This site asked a binder to cover an exposed hydrophobic helical face while accommodating the lysine, glutamate and arginine side chains around it. The target was an HTH deoR-type domain-containing protein from an unclassified Marinomonas, and the binder was a nanobody. All structures and binding effects described here were computed, and none was measured.

Target sequence: MKQTDNGIKKRALIATNERRQKILFLVEIEGEVSSHQLSQRFKISEKAIVRDLTTLEEANLLRQTSDGARCRE

Starting nanobody: QVQLVESGGGLVQPGGSLRLSCAASGSDFRKSVMGWYRQAPGKQRELVAHILSRGIGFYADSVKGRFTISRDNAKNTVYLQMNSLKPEDTAVYYCNEILVSFDGPTLSLEPREDSWGQGTQVTVSS

In silico complex, binder last:
């Protein structure tokens, strides 16, 4: 039986946004990610993904590309 | 394969500061995600802080605002600056590489179990 509650939530709910933290990790391990792939992975609209990427770029944590994001140099 | 050497621990009074260093060899440090763990007597090892290859740091709530993780990729070294130390920070501190993976939307962060060093003791006591 799989449990999806509480196992990651106690401290794991990041004060800002758990999805945005995961995006940073994905950019870290993959180097570059597309908004479409992120939309499919997290099951949200690409528009919502682009808002996340814009927020992360404004915080100087990644660089947006024409169709996604990559790590800053 | 990978060797990690922790240093910088010691005995300090509450409110004091220490800076830990972690020298890595035998790995591709520049692209690694690195973390500091600690293990207090009778407790399980816990992740305290971690740092992405580009220097973005993340912290456990118990140390946020007091500890700062940093890295020097030219020296293959990770640091943990510990300020405002408390008795509950007493532990052996270990660095390690963090293996990052995804299963769909689920993030997994696991230490590299075959590379633990001996750690460095931090004791906060009056």
């Amino acid at each position: 039986m799989k449990q999806t509650d509480n196992g990651i939530k106690k401290r794991a709910l990041i004060a800002t946004n758990e999805r945005r933290q995961k995006i940073l990790f994905l950019v870290e391990i993959e180097g570059e990610v597309s908004s479409h792939q992120l939309s499919q992975r997290f099951k949200i609209s690409e528009k919502a993904i682009v808002r996340d990427l814009t927020t992360l770029e404004e915080a100087n944590l990644l660089r947006q590309t024409s169709d996604g994001a990559r790590c800053r140099e | 394969q990978v060797q990690l050497v922790e240093s910088g621990g010691g005995l300090v009074q509450p409110g004091g500061s220490l800076r830990l260093s972690c020298a890595a060899s035998g790995s591709d440090f520049r692209k690694s995600v690195m973390g500091w763990y600690r293990q207090a007597p009778g407790k399980q090892r816990e992740l305290v802080a971690h740092i992405l290859s580009r220097g973005i740091g993340f912290y456990a709530d118990s140390v946020k605002g007091r500890f700062t993780i940093s890295r020097d990729n030219a020296k293959n070294t990770v640091y943990l600056q510990m300020n405002s130390l408390k008795p509950e920070d007493t532990a052996v501190y270990y660095c390690n590489e963090i293996l990052v993976s995804f299963d769909g939307p689920t993030l997994s962060l696991e230490p590299r179990e075959d590379s633990w060093g001996q750690g460095t003791q931090v004791t906060v006591s009056s």

Numbering runs sequentially along each chain and follows no antibody scheme. Each design was compared with the parent sequence, meaning the best one up to that point.

## Design 1: L107K

L107 in the nanobody's CDR3 rested against target K22 and F25. With lysine there, the design was predicted to bind much more weakly, and no reliable complex emerged. A positive charge probably suited neither the aromatic ring nor the neighbouring lysine.

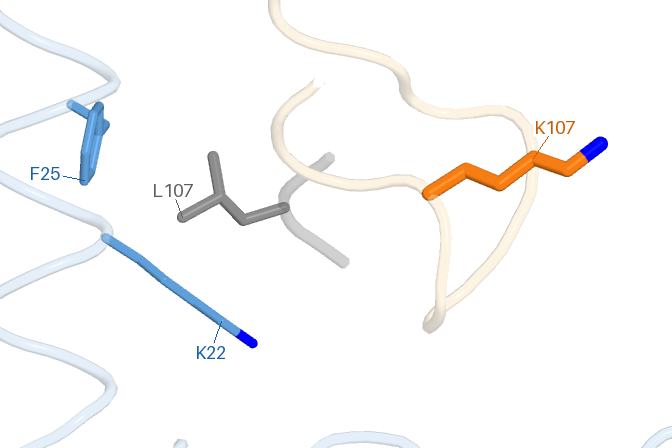
L107K overlaid on the parent pose near target K22 and F25, with the old side chain gray, the new one orange and target residues blue. These views use one predicted model apiece and draw its polar contacts as dashes; the text follows the consensus of the predictions, so the two can differ.

## Design 2: F102L

CDR3's F102 touched target K22, F25, L26 and I29. The leucine variant was predicted to bind far worse and could not be placed with confidence. Leucine is also hydrophobic, so the ring's size or flatness likely mattered.

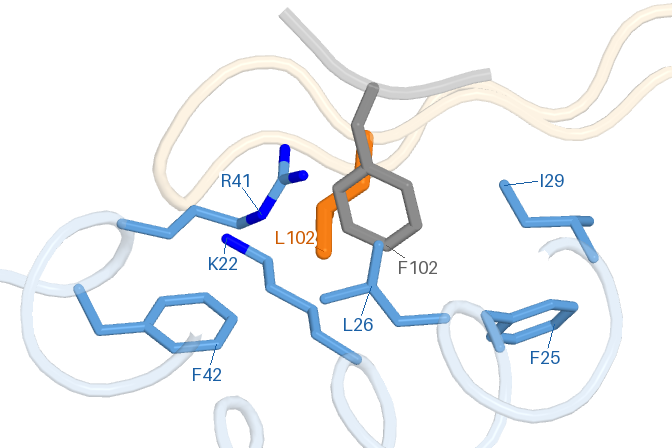
F102L overlaid on the parent pose, with target K22, F25, L26, I29, R41 and F42.

## Design 3: V100N/F102I/P105L

Binder V100 and F102 shared target F25 and I29, while P105 met target F42 and hydrogen-bonded through its backbone to K22. Predicted binding fell sharply, leaving no dependable pose. Lost hydrophobic coverage was a plausible cause, though the mutations were not separated.

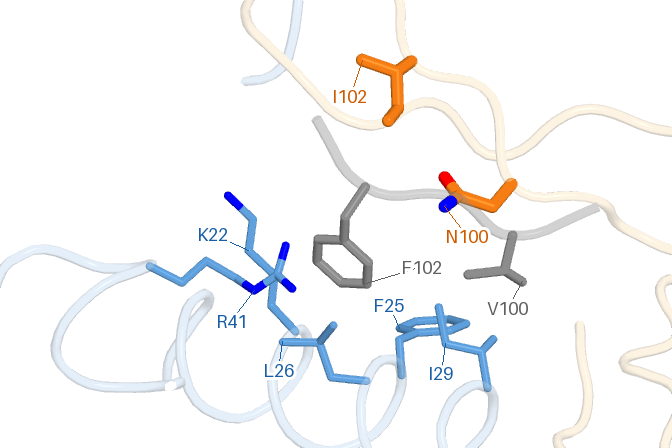
F102I and V100N on the parent pose, with target K22, F25, L26, I29 and R41.

## Design 4: D28I/K31N/D103Y

Binder D28 and D103 had no persistent target contacts, and K31 only grazed target E28. This combination was predicted to bind worse. Its placement was uncertain, and the contacts did not explain the loss.

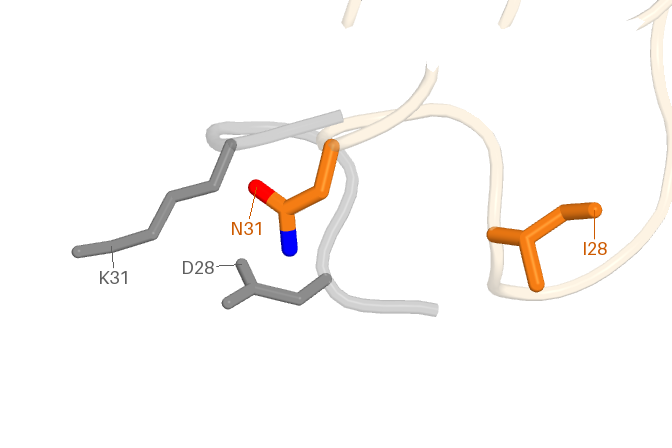
K31N and D28I, with no target residue near enough to draw.

## Design 5: S53I

In CDR2, S53 hydrogen-bonded to target E28 through both backbone and side chain. Isoleucine gave weaker predicted binding. The backbone bond survived and binder R54 added another to E28, but the side-chain bond disappeared, as did binder V33's contact with E28. The carboxylate apparently favored a small hydroxyl partner.

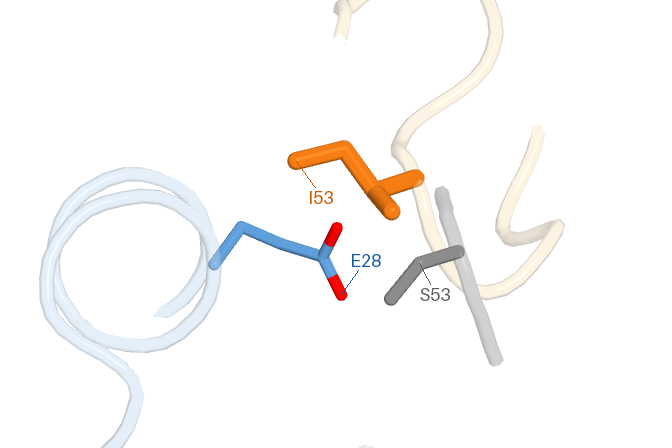
S53I beside target E28.

## Design 6: L107I

Binder L107, which lay against target K22 and F25, became its isomer. The result was predicted to bind much worse, with no convincing pose. Since hydrophobicity hardly changed, branching next to the backbone may have spoiled the fit.

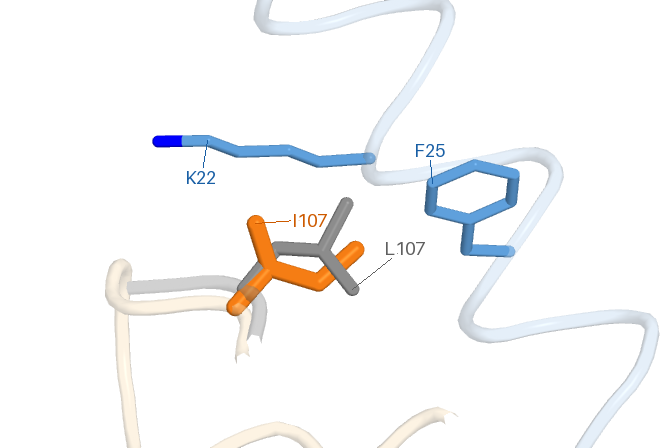
L107I beside target K22 and F25.

## Design 7: V100A/G104S/L109F

Binder V100 touched target F25 and I29, L109 also touched F25, and the G104 backbone hydrogen-bonded to target R41. The triple mutant was predicted to bind more weakly. Without a trustworthy pose, altered packing and a changed loop shape both remained possible causes.

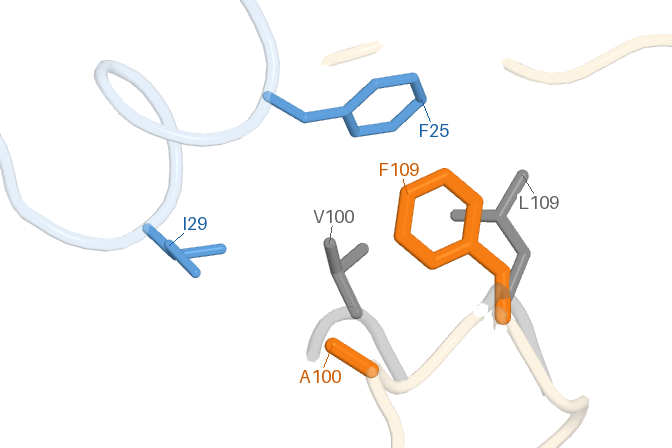
L109F and V100A on the parent pose, with target F25 and I29.

## Design 8: R54W

CDR2's R54 contacted target C71 and hydrogen-bonded to the backbone of R72. With tryptophan, the nanobody was predicted to bind more tightly, and it became the parent sequence. W54 lay across target L24, V27, E28 and C71 and hydrogen-bonded to the L61 backbone. The indole probably helped by covering more nonpolar surface while still offering a hydrogen-bond donor.

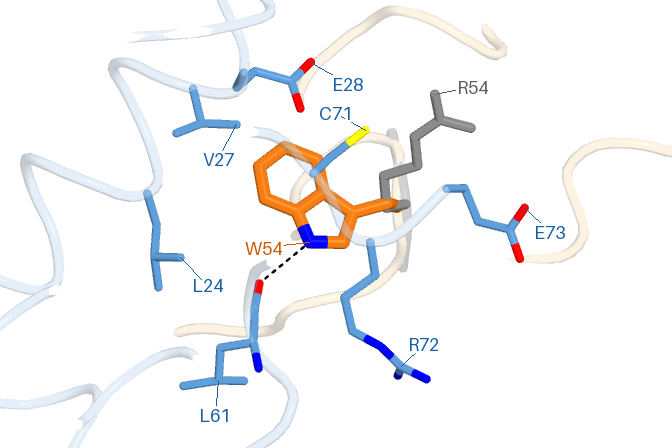
R54W among target L24, V27, E28, L61, C71, R72 and E73.

## Design 9: W54V/L107V/L109I

Binder W54 spanned the patch around target V27, while L107 and L109 both met target F25. Predicted binding was far weaker, and the complex was poorly defined. Valine could not supply the indole's reach or hydrogen bond, but the two CDR3 mutations may also have contributed.

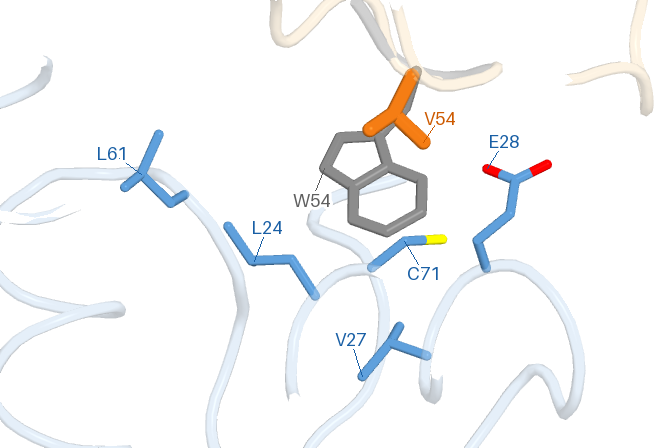
W54V on the parent pose, with target L24, V27, E28, L61 and C71.

## Design 10: S32V/L52F/P105D

Binder S32 brushed target E28, L52 touched L24, F25 and E28, and P105 contacted K22 and F42. This design was predicted to bind better, so all three mutations were carried forward.

V32 stayed marginal and F52 kept leucine's partners. D105 retained proline's contacts and added target R41. Nearby, binder V33 gained target F25, and binder F58 exchanged F25 for L61. Fuller aromatic packing or an acid near basic residues could explain the gain, but neither was tested alone.

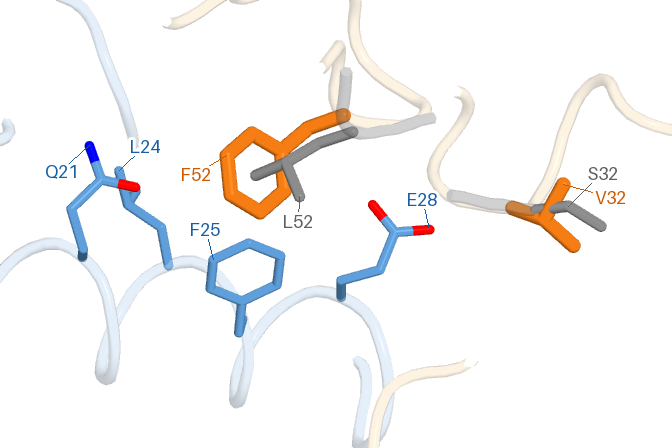
L52F and S32V with target Q21, L24, F25 and E28.

## Design 11: I56T

CDR2's I56 sat against target L24 and L61. Threonine made predicted binding much worse. The pose shifted, T56 hydrogen-bonded to target R72, and binder W54 lost its bond to the L61 backbone. The new polar contact apparently could not compensate for disturbing this hydrophobic patch.

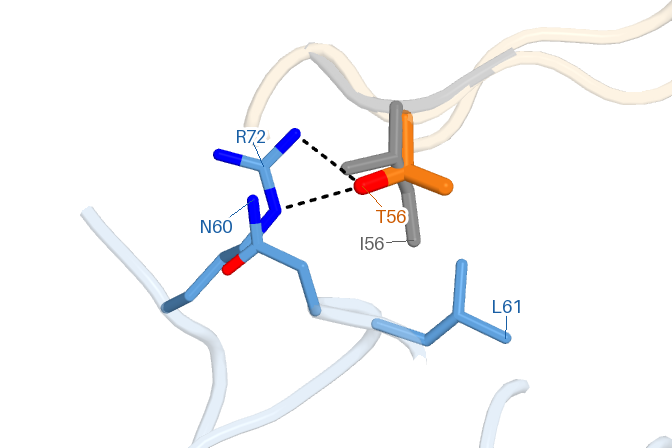
I56T with the parent laid onto the new pose, near target N60, L61 and R72.

## Design 12: F52Q/F58I/G104S

Binder F52 covered target L24, F25 and E28, F58 met Q21, L24 and L61, and G104 bonded to R41. The variant was predicted to bind far more weakly and had no credible pose. Removing two rings likely cost packing, although G104S could have shared the blame.

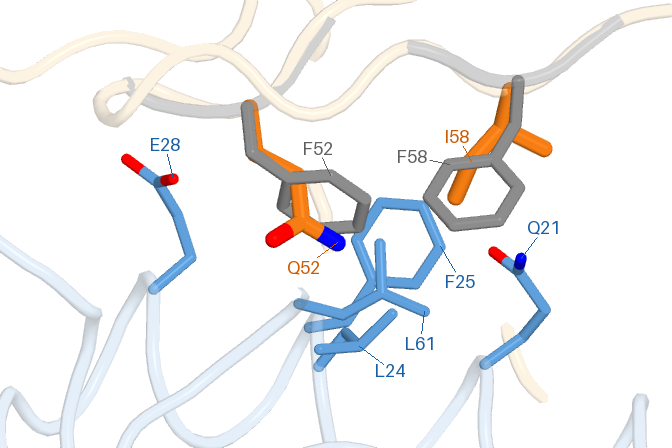
F58I and F52Q on the parent pose, with target Q21, L24, F25, E28 and L61.

## Design 13: R30S/I56V/D103R

Binder I56 touched target L24 and L61, whereas R30 and D103 made no lasting contact. Tighter binding was predicted, making this the new parent sequence. V56 kept only L61, and neither S30 nor R103 steadily engaged the target, so the contacts left the gain unexplained. Valine resembles threonine in shape, which suggested that polarity had been the problem in I56T.

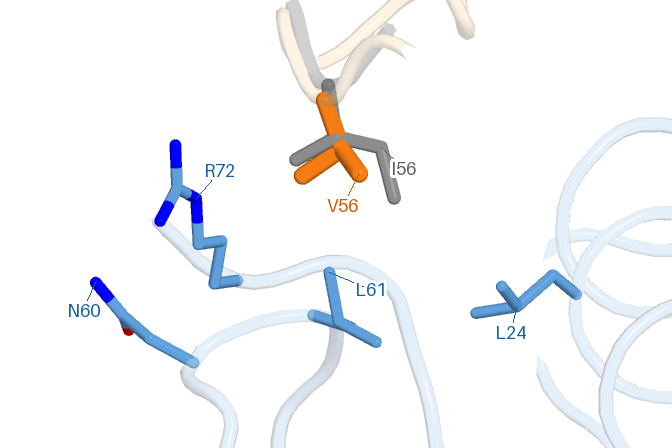
I56V with target L24, N60, L61 and R72.

## Design 14: V33Y/V100F/D105W

Binder V33 in CDR1 met target F25 and E28, V100 met F25 and I29, and D105 contacted K22, R41 and F42. Enlarging all three was predicted to weaken binding greatly. No reliable arrangement was found, perhaps because the interface became overcrowded.

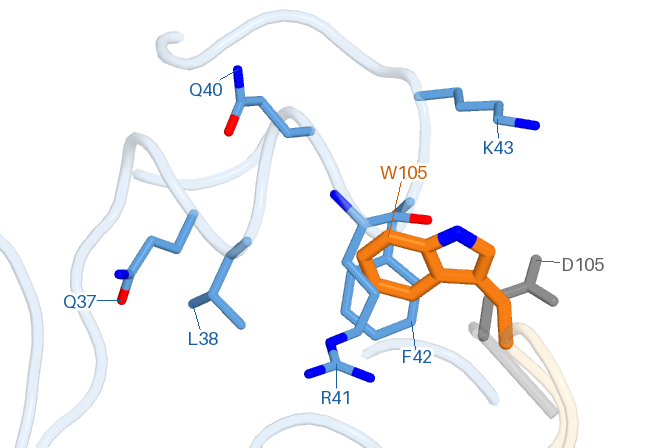
D105W on the parent pose, with target Q37, L38, Q40, R41, F42 and K43.

## Design 15: G104R

Binder G104 used its backbone to hydrogen-bond to target R41. The arginine variant was predicted to bind much worse. R104 made no stable contact, binder F102 lost target F25 and I29, and binder D105 lost its backbone bond to K22. The loop may have needed glycine's flexibility, and repulsion from R41 could have added to the damage.

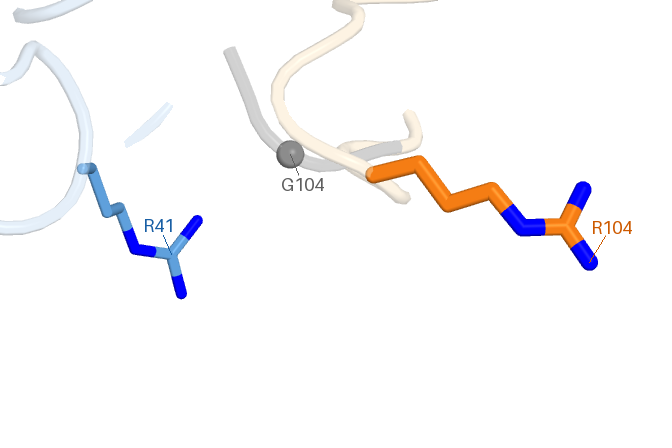
G104R beside target R41.

## Design 16: K31I/V32I/S53I

Binder K31 and V32 only skimmed target E28, while S53 hydrogen-bonded to it. With three isoleucines, predicted binding dropped steeply and the pose was unresolved. Losing the hydroxyl probably contributed, as in design 5, but the role of the CDR1 mutations was unclear.

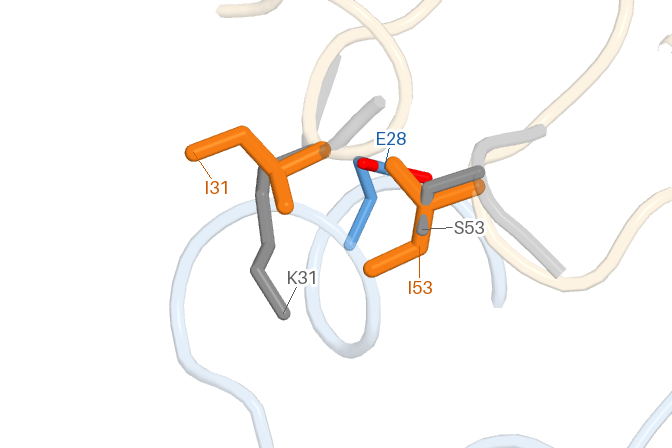
S53I and K31I on the parent pose, with target E28.

## Design 17: V33Y/F52G/F58N

Binder V33 and F52 both touched target F25 and E28, and F58 reached A15, Q21, L24 and L61. This design was predicted to bind far more weakly, with no well-defined complex. Both the missing rings and the added bulk at position 33 were plausible causes.

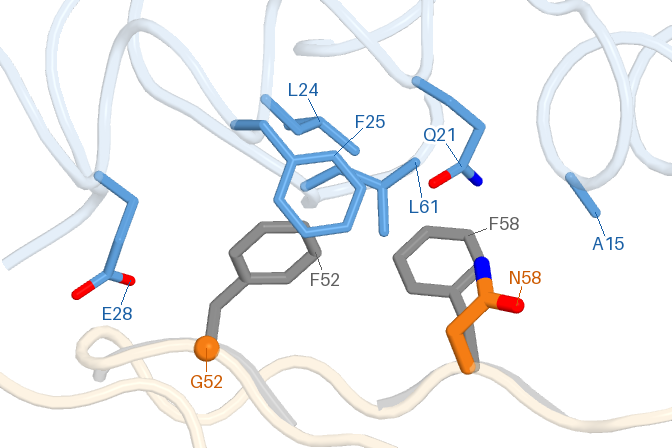
F58N and F52G on the parent pose, with target A15, Q21, L24, F25, E28 and L61.

## The resulting nanobody

Design 13 was the best overall. It carried R30S/S32V/L52F/R54W/I56V/D103R/P105D and was predicted to bind far better than the starting nanobody, with a confidently modelled interface.

Final sequence: QVQLVESGGGLVQPGGSLRLSCAASGSDFSKVVMGWYRQAPGKQRELVAHIFSWGVGFYADSVKGRFTISRDNAKNTVYLQMNSLKPEDTAVYYCNEILVSFRGDTLSLEPREDSWGQGTQVTVSS

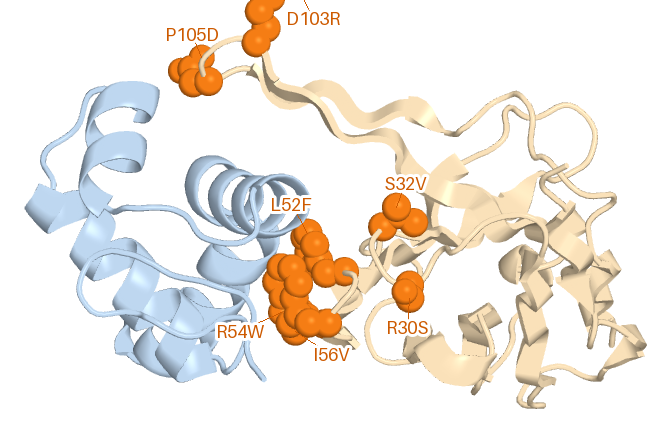
The final complex, with the target pale blue, the binder pale orange and side chains that differ from the start as orange spheres.

## What this target wanted

The predictions favored a closely fitted, largely hydrophobic surface around target F25, formed by binder V33, H50, F52, V100, F102, L107 and L109. Shape appeared to matter, since phenylalanine beat leucine at 102 and leucine beat isoleucine at 107. Around target L24 and L61, they favored binder W54, the only individually isolated improvement, with a nonpolar residue at 56 and F58 alongside.

At the polar edges, the preferred designs kept binder S53 for target E28 and binder G104 for target R41. Aspartate at binder position 105 suited the basic rim, though that evidence came from a combined change.

The predictions argued against a polar residue at binder position 56 and against positive charge at 104 or 107. Less directly, they also disfavored stripping the CDR2 aromatics or enlarging positions 33, 100 and 105 together.